User: The target is a bacterial N-acetyltransferase domain-containing protein: MIPTVTTERLVLRPFVESDLDGWAEIVADEETTEFIGGVKSREDAWRQIAMYLGHWTLRGYGQWAVEVKQSGRFIGRCGAWYPEGWPELEIGWTLARDSWGEGYATEAGRAAMEWAFESLGLERVASVVDVDNARSRAVAVRLGMSLDYETELFTGEKVVVYAASRGGS

The starting design is a 75-residue minibinder: HRRDRRRRRLYGDEDDEELIEELLEMIEEQLENFDPNDPDDVRPLADLISIFIIARKRASRRSHRHRHFVDGLIS

Backbone model:
């Protein structure tokens, strides 16, 4: 059973199939997808939702759908993520472009990090960010994470790996 | 002029400018009580400066470019 986590303004909840319209719109946006493989079709968006749910089944953690509490609006994904071939377990996020600038990625990311430390008993969490993705790197810094190392994903993308330890630095 | 249009400023080049302002605030915060001999002060500042440079370069390229739209044409 996928848990729900609540923040001041957000609900991190299980993806449901009715999230497809909102997720398809997010992954169709060129700017939003620039650092995550580019624009995706609605068919690919559906496969991504299936993959997010499958990751929870296979590993016991995964991506949440991110919803704004007051409006009930679906605005993207955030969660713990460690598919085969990834450098290490990370906290990642992708939010709708019209929701940027509100601190939502930081708020969701913090809740996901806290959940990972508490529920998974981790001593460390990472965030894997394209070297050129200044916006997401700024979020990682606001989350109190530190740049740890650089590497290349199996897909060829050059990334930086931010990390935080349980209990702060 | 813009004083009455605050929420319409987040598209394209204006999104880049908002990030740059945010990064400048983060750099200012990091400089409060900064100790140049403490790696825990130095490393985050160096990282923020790198991020700021990346963001500035993107803003400059976007203000001069047709080329970002060409990415869709050549793929």
């Amino acid at each position: 059973m996928i848990p729900t986590v609540t923040t001041e303004r957000l609900v991190l909840r299980p993806f449901v199939e009715s999230d497809l319209d909102g997720w398809a719109e997010i992954v169709a946006d060129e700017e939003t997808t620039e650092f995550i493989g580019g624009v995706k079709s609605r068919e690919d968006a559906w496969r991504q939702i299936a993959m997010y749910l499958g990751h929870w089944t296979l590993r016991g953690y995964g991506q949440w759908a991110v919803e704004v509490k007051q409006s009930g609006r679906f605005i993207g994904r955030c969660g713990a993520w460690y598919p085969e071939g990834w450098p290490e377990l990370e906290i990642g996020w992708t939010l709708a472009r019209d929701s940027w600038g509100e601190g939502y990625a930081t708020e969701a990311g913090r809740a996901a990090m806290e959940w990972a430390f508490e529920s998974l008993g981790l001593e460390r969490v990472a965030s894997v960010v394209d070297v050129d993705n200044a916006r997401s790197r700024a979020v990682a810094v606001r989350l109190g994470m530190s740049l740890d190392y650089e590497t290349e994903l199996f897909t060829g993308e050059k990334v930086v790996v931010y990390a935080a330890s349980r209990g702060g630095s | 002029h813009r004083r009455d249009r605050r929420r319409r400023r987040l598209y394209g080049d204006e999104d880049d400018e908002e990030l740059i302002e945010e990064l400048l605030e983060m750099i200012e915060e990091q400089l409060e009580n900064f100790d140049p001999n403490d790696p825990d002060d130095v490393r985050p500042l160096a990282d923020l400066i790198s991020i700021f440079i990346i963001a500035r370069k993107r803003a400059s390229r976007r203000s001069h470019r047709h080329r970002h739209f060409v990415d869709g044409l050549i793929s």

How does it sit?

Advisor: Two binder helices lie against a mostly helical target surface. On the first, Leu19, Glu22 and Met26 meet the target stretch from Ala134 to Arg142. On the second, Asp47, Leu48, Ile51 and Ile54 cover that stretch and its neighbours, while Arg58 and Arg62 pair with target glutamates. All structures and binding outcomes here are computed, not measured. The best design so far serves as the template for each round of binder edits.

User: The first round changes Met26 to Gln and Ile51 to Met. Met26 rests on target Ala138, Val141 and Arg142, and Ile51 on target Ala134 and Arg137. Is the variant expected to keep, gain or lose binding?

Advisor: Likely to lose a great deal, with no reliable placement on the target. A polar amide and a longer, flexible chain may both suit this largely nonpolar patch poorly.

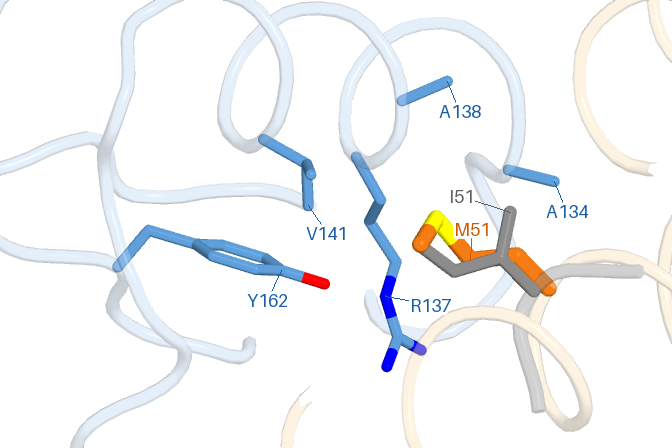
Ile51 to Met near target Ala134 and Arg137, with the old side chain gray, the new one orange and target residues blue. In every panel, a dashed line is a polar contact in that particular model; a bond that most other predictions lack is treated as absent in the text.

User: Glu25 grazes target Arg142, and Arg62 forms a salt bridge with target Glu31. Are Glu25 to Arg and Arg62 to Phe likely to reinforce the interaction?

Advisor: No, likely left as is. The binder shifts and neither new residue holds a contact, so that salt bridge seems dispensable here.

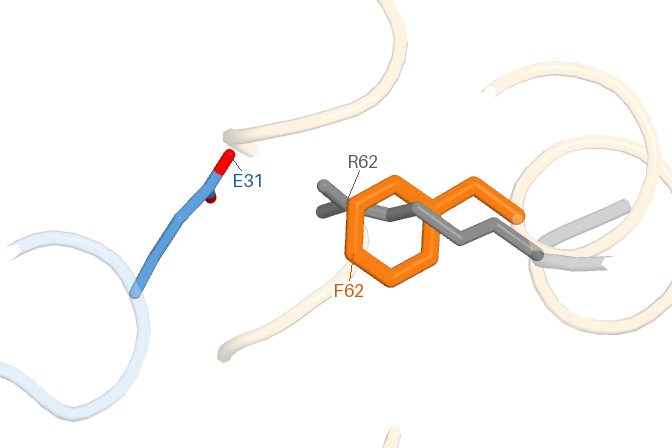
Arg62 to Phe, shown with target Glu31.

User: Asp15, on the first helix, sits near the like-charged target Glu31. Pro44, on the second, has no lasting contact. Do Asp15 to Asn and Pro44 to Arg give a stronger predicted binder than the template?

Advisor: Yes, stronger in the predictions, and both edits enter the template. Asn15 makes a backbone hydrogen bond with target Arg135, and Arg44 a hydrogen bond with target Ser146. Relieving repulsion and adding polar contacts could each help; their shares are unknown.

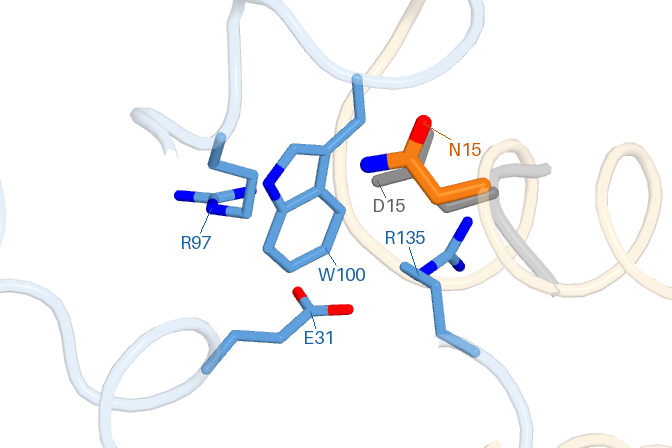
Asp15 to Asn among target Glu31, Arg97, Trp100 and Arg135.

User: Arg44 to Phe replaces that partner of target Ser146, and Leu48 to Glu replaces a residue lying against target Val141. What is expected of binding?

Advisor: Likely a large loss, with no dependable bound arrangement. Phenylalanine cannot make the hydrogen bond, and burying a carboxylate against valine is probably costly.

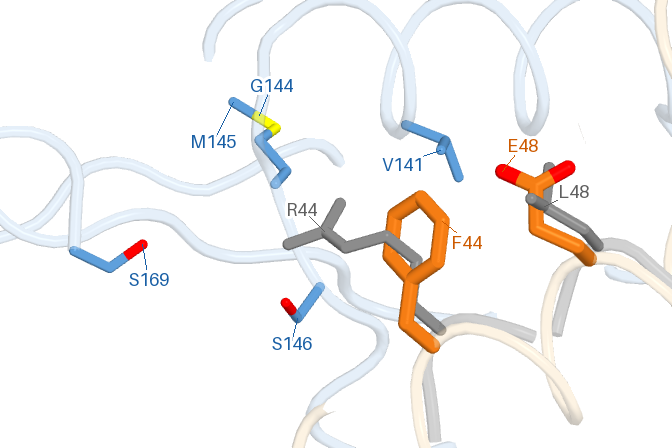
Arg44 to Phe and Leu48 to Glu near target Val141 and Ser146.

User: Loop residue Gly12 brushes target Glu31 and Arg97, and Ile51 rests on target Ala134 and Arg137. Should Gly12 to Ala with Ile51 to Leu reinforce the interaction?

Advisor: No, likely badly undermined. Ala12 only brushes target Glu31. Leu51 adds target Ala138, and binder Leu10 gains a backbone hydrogen bond with target Arg97. But the binder shifts, parting Asp47 from target Leu147 and Ile54 from target Asp132. Leucine's different branching may seat the helix poorly.

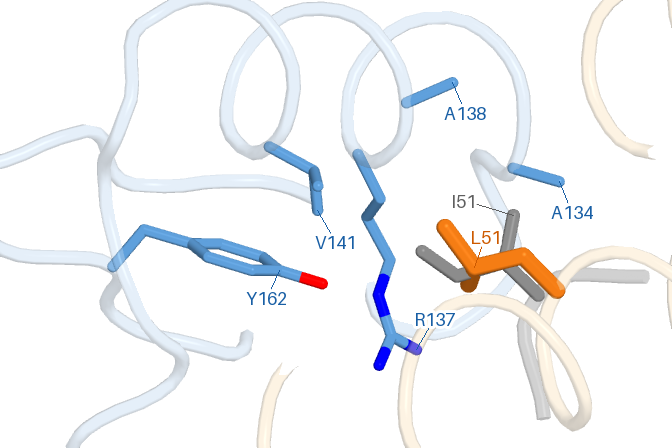
Ile51 to Leu beside target Ala134, Arg137 and Ala138.

User: Leu19 lies on target Ala134 and Arg135. Asp47 forms a salt bridge with target Arg137, touches Leu147 and Tyr162, and hydrogen bonds to that tyrosine. Are Leu19 to Arg and Asp47 to Gly predicted to bind more strongly?

Advisor: No, far weaker in the predictions, with no settled position. Glycine removes the carboxylate and can loosen a helix, while Arg19 would bring positive charge toward target Arg135. Either could be responsible.

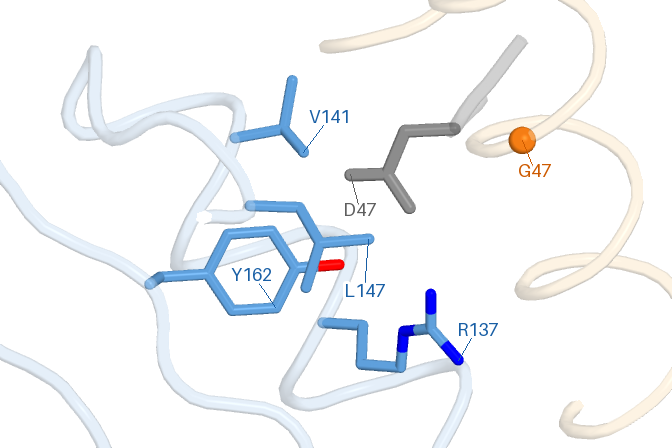
Asp47 to Gly, laid onto the earlier design's pose, with target Arg137, Leu147 and Tyr162.

User: Loop residue Tyr11 leans on target Arg97, and Met26 on target Val141 and Arg142. With Tyr11 to His and Met26 to Ile, is binding expected to hold, rise or fall?

Advisor: Likely to fall. His11 loses its contact and Ile26 retains only target Arg142, although binder Glu25 gains a salt bridge to that arginine. The shorter isoleucine may lack methionine's reach toward the valine.

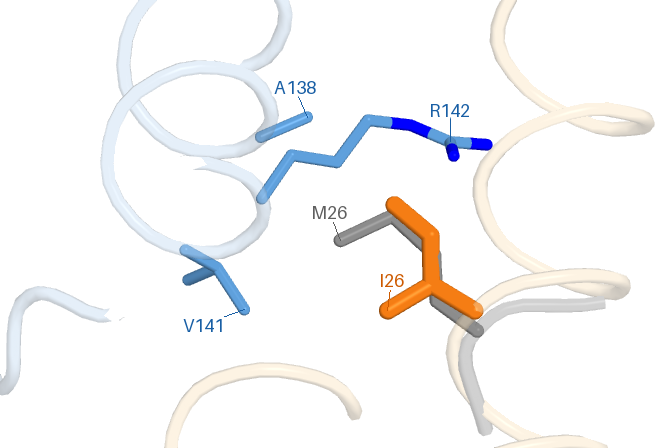
Met26 to Ile near target Ala138, Val141 and Arg142.

User: Asp47 engages target Arg137, Leu147 and Tyr162, and Leu48 meets target Val141. Is reinforcement likely from Asp47 to Glu and Leu48 to Phe?

Advisor: No, the interaction is likely much undermined. Both new residues keep the same partners, so the contacts do not explain it. The binder shifts, perhaps because the larger side chains fit less snugly.

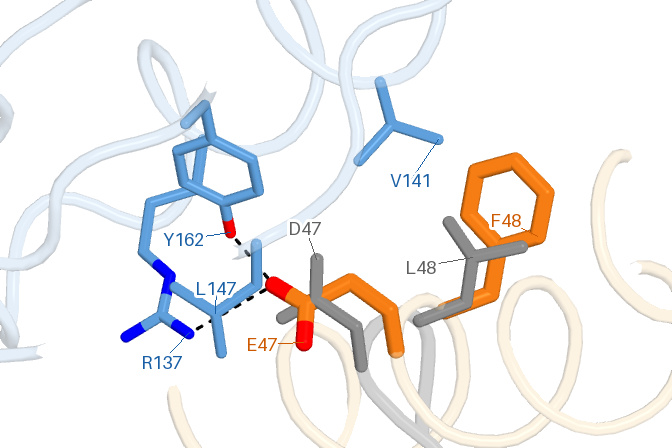
Asp47 to Glu and Leu48 to Phe against target Arg137, Val141, Leu147 and Tyr162.

User: Tyr11 touches target Arg97, and Arg43, on the second helix, skims target Leu147. Do Tyr11 to Phe and Arg43 to Ala make a stronger predicted binder?

Advisor: No, equivalent as modelled. The binder moves and both contacts lapse, suggesting that neither matters much. That also points toward Met26 to Ile as the costlier edit in its round.

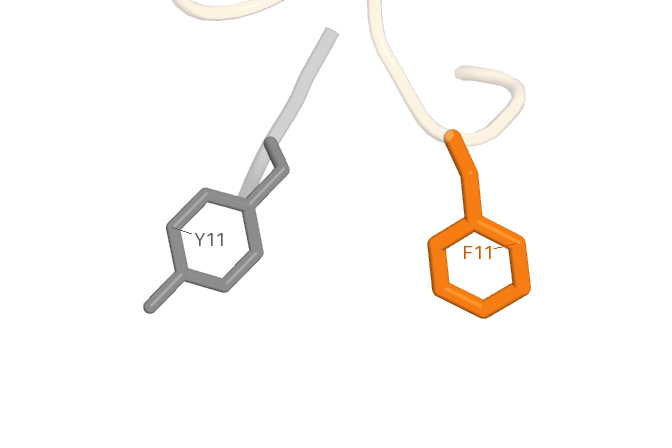
Tyr11 to Phe, with the old binder laid onto the new pose and no target residue close enough to draw.

User: Ile51 sits on target Ala134 and Arg137, and Arg58 pairs with target Glu34. Would Ile51 to Met with Arg58 to Tyr be expected to keep, gain or lose binding?

Advisor: Likely to lose binding. Tyr58 touches target Phe35 and hydrogen bonds to Asp132, while Met51 trades target Ala134 for Ala138. The binder shifts, separating Met26 from target Arg142 and Leu48 from target Val141. That lost packing may outweigh the new contacts.

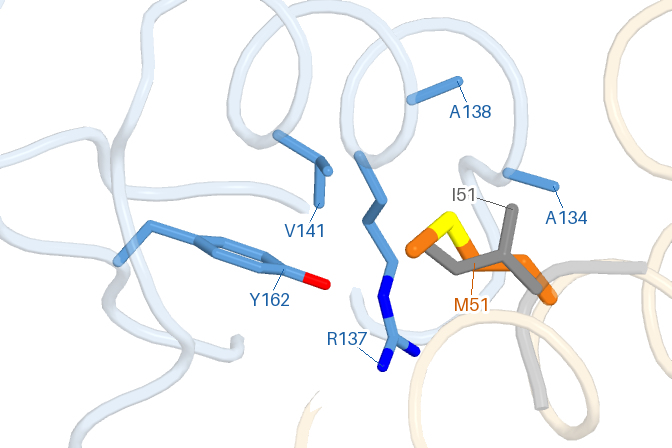
Ile51 to Met with target Ala134, Arg137 and Ala138.

User: Arg44 bonds to target Ser146, and Ile51 covers target Ala134 and Arg137. Are Arg44 to Thr and Ile51 to Trp likely to reinforce the interaction?

Advisor: No, likely severely undermined, and no convincing complex emerges. Threonine has less reach, and tryptophan is probably too bulky where the helices meet so closely.

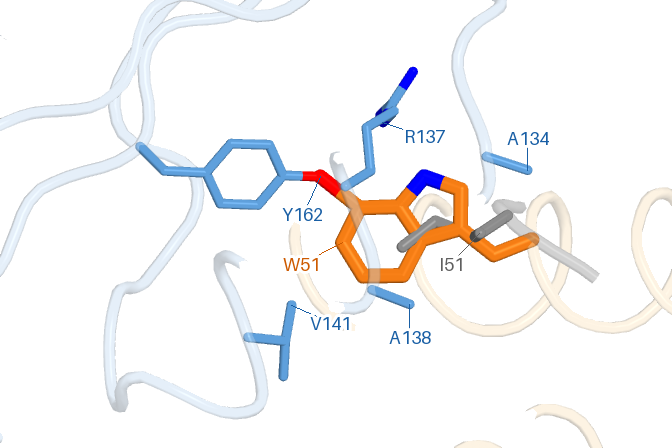
Ile51 to Trp beside target Ala134, Arg137 and Val141.

User: Arg44 to Met and Asp47 to Leu replace the hydrogen-bond partners of target Ser146 and Tyr162, with Asp47 also pairing with target Arg137. Is the predicted binding stronger?

Advisor: No, predicted to be far weaker, with the placement uncertain. Leucine is close to aspartate in shape but cannot pair with arginine or accept a hydrogen bond, so this site probably needs polarity too. Met44 may contribute to the loss.

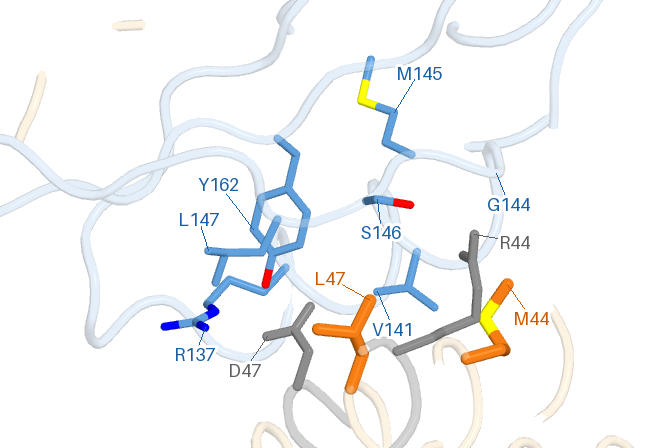
Asp47 to Leu and Arg44 to Met near target Arg137, Ser146 and Tyr162.

User: Gly12 lightly touches target Glu31 and Arg97, and Arg58 forms a salt bridge with target Glu34. What is the binding forecast for Gly12 to Tyr and Arg58 to Asn?

Advisor: Likely to gain binding, and both edits join the template. Tyr12 holds no contact, while Asn58 hydrogen bonds to the backbone of target Asp132. As the binder shifts, its Arg61 takes over target Glu34 and its Arg62 settles against target Glu31, though its Asp13 also nears that negative charge. The rearranged polar network may explain the gain, but neither edit is isolated.

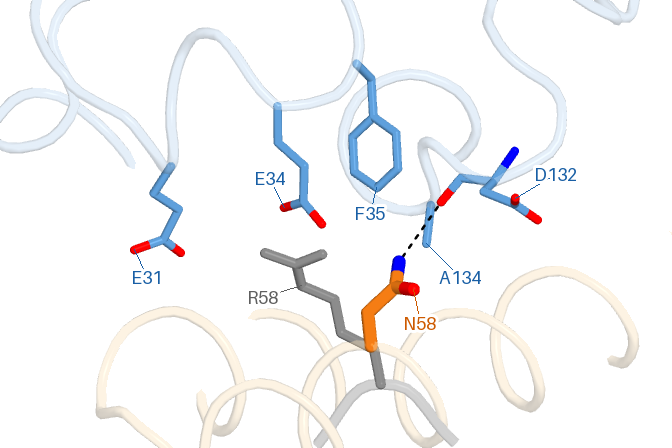
Arg58 to Asn among target Glu34, Phe35 and Asp132.

User: Met26 contacts target Val141 and Arg142, and Leu48 shares that valine. Are Met26 to Arg and Leu48 to Tyr likely to reinforce the interaction?

Advisor: No, likely undermined. Tyr48 still meets the valine, but Arg26 loses it and sits near the positive target Arg142. Repulsion and poorer packing are plausible causes.

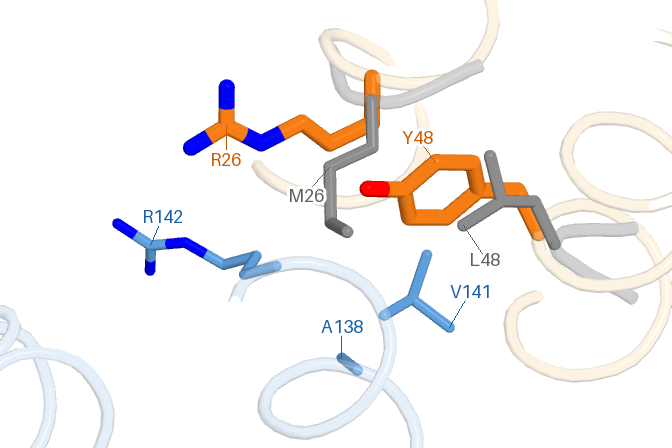
Met26 to Arg and Leu48 to Tyr near target Val141 and Arg142.

User: Neither Ile20, on the first helix, nor Ser50, on the second, holds a target contact. Do Ile20 to Leu and Ser50 to Lys give stronger predicted binding?

Advisor: No, equivalent in the predictions. Leu20 stays clear and Lys50 just grazes target Arg137 and Glu150, probably too lightly to matter.

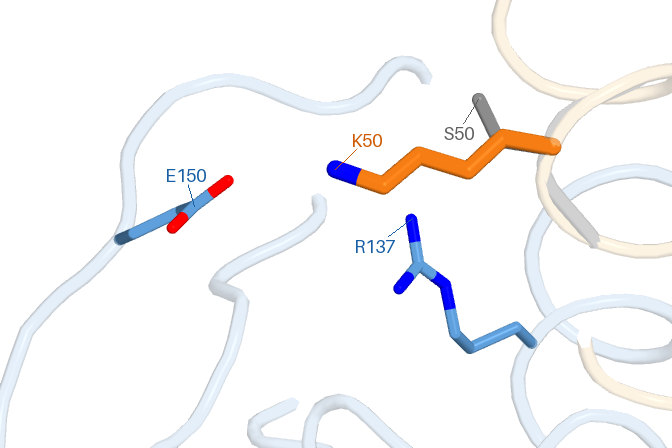
Ser50 to Lys with target Arg137 and Glu150.

User: Glu22 lies against target Arg142 in a salt bridge, while Ser50 has no partner. Is a variant with Glu22 to Asp and Ser50 to Lys expected to keep, gain or lose binding?

Advisor: Likely to keep it, so the template stands. The shorter Asp22 only brushes the arginine, while Lys50 forms a salt bridge with target Glu150. The effects may cancel, or both may be small.

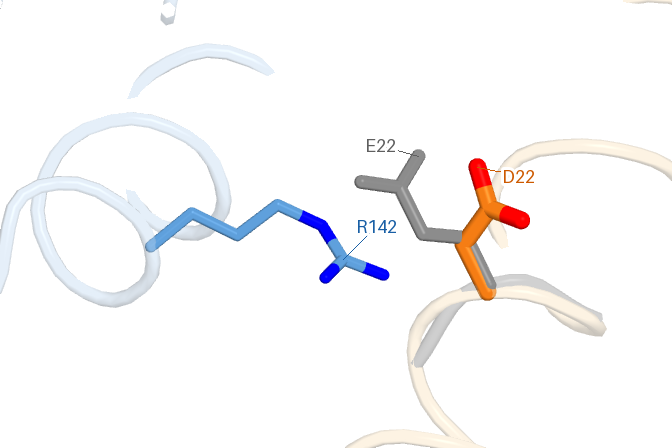
Glu22 to Asp beside target Arg142.

User: Which design is best overall?

Advisor: The one carrying Gly12 to Tyr, Asp15 to Asn, Pro44 to Arg and Arg58 to Asn: HRRDRRRRRLYYDENDEELIEELLEMIEEQLENFDPNDPDDVRRLADLISIFIIARKNASRRSHRHRHFVDGLIS

It is predicted to bind far better than the start, with a confidently modelled interface. Here Asn15 also touches target Trp100, and Arg44 bonds to the backbone of target Val141.

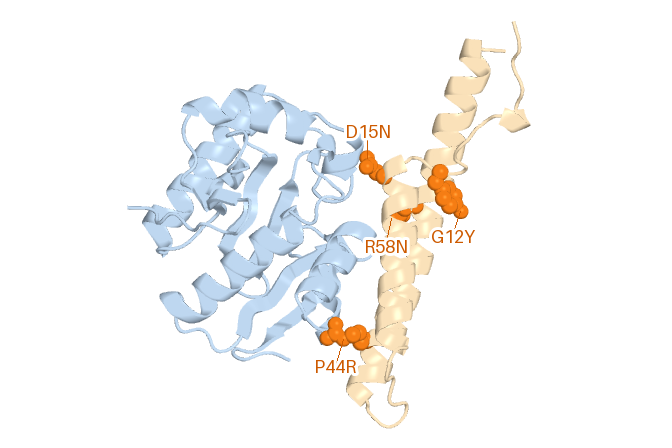
The final complex, with the target pale blue, the binder pale orange and side chains differing from the start as orange spheres.

User: What does this target want from a binder?

Advisor: The predictions favor a close nonpolar fit along target Ala134 to Arg142, supplied by binder Leu19, Met26, Leu48, Ile51 and Ile54, with the short, acidic Asp47 engaging target Arg137 and Tyr162. Edits come in pairs, so individual roles are inferred, and Ile54 is untested.

Around that core, they favor neutral hydrogen-bonding residues at binder positions 15 and 58, a long polar side chain at 44, and arginines facing target Glu31 and Glu34. Binder positions 11, 20, 43 and 50 appear more tolerant.

They disfavor added charge or bulk in the nonpolar core, and any tested replacement of Asp47 or Ile51, even one as conservative as glutamate for the former or leucine for the latter.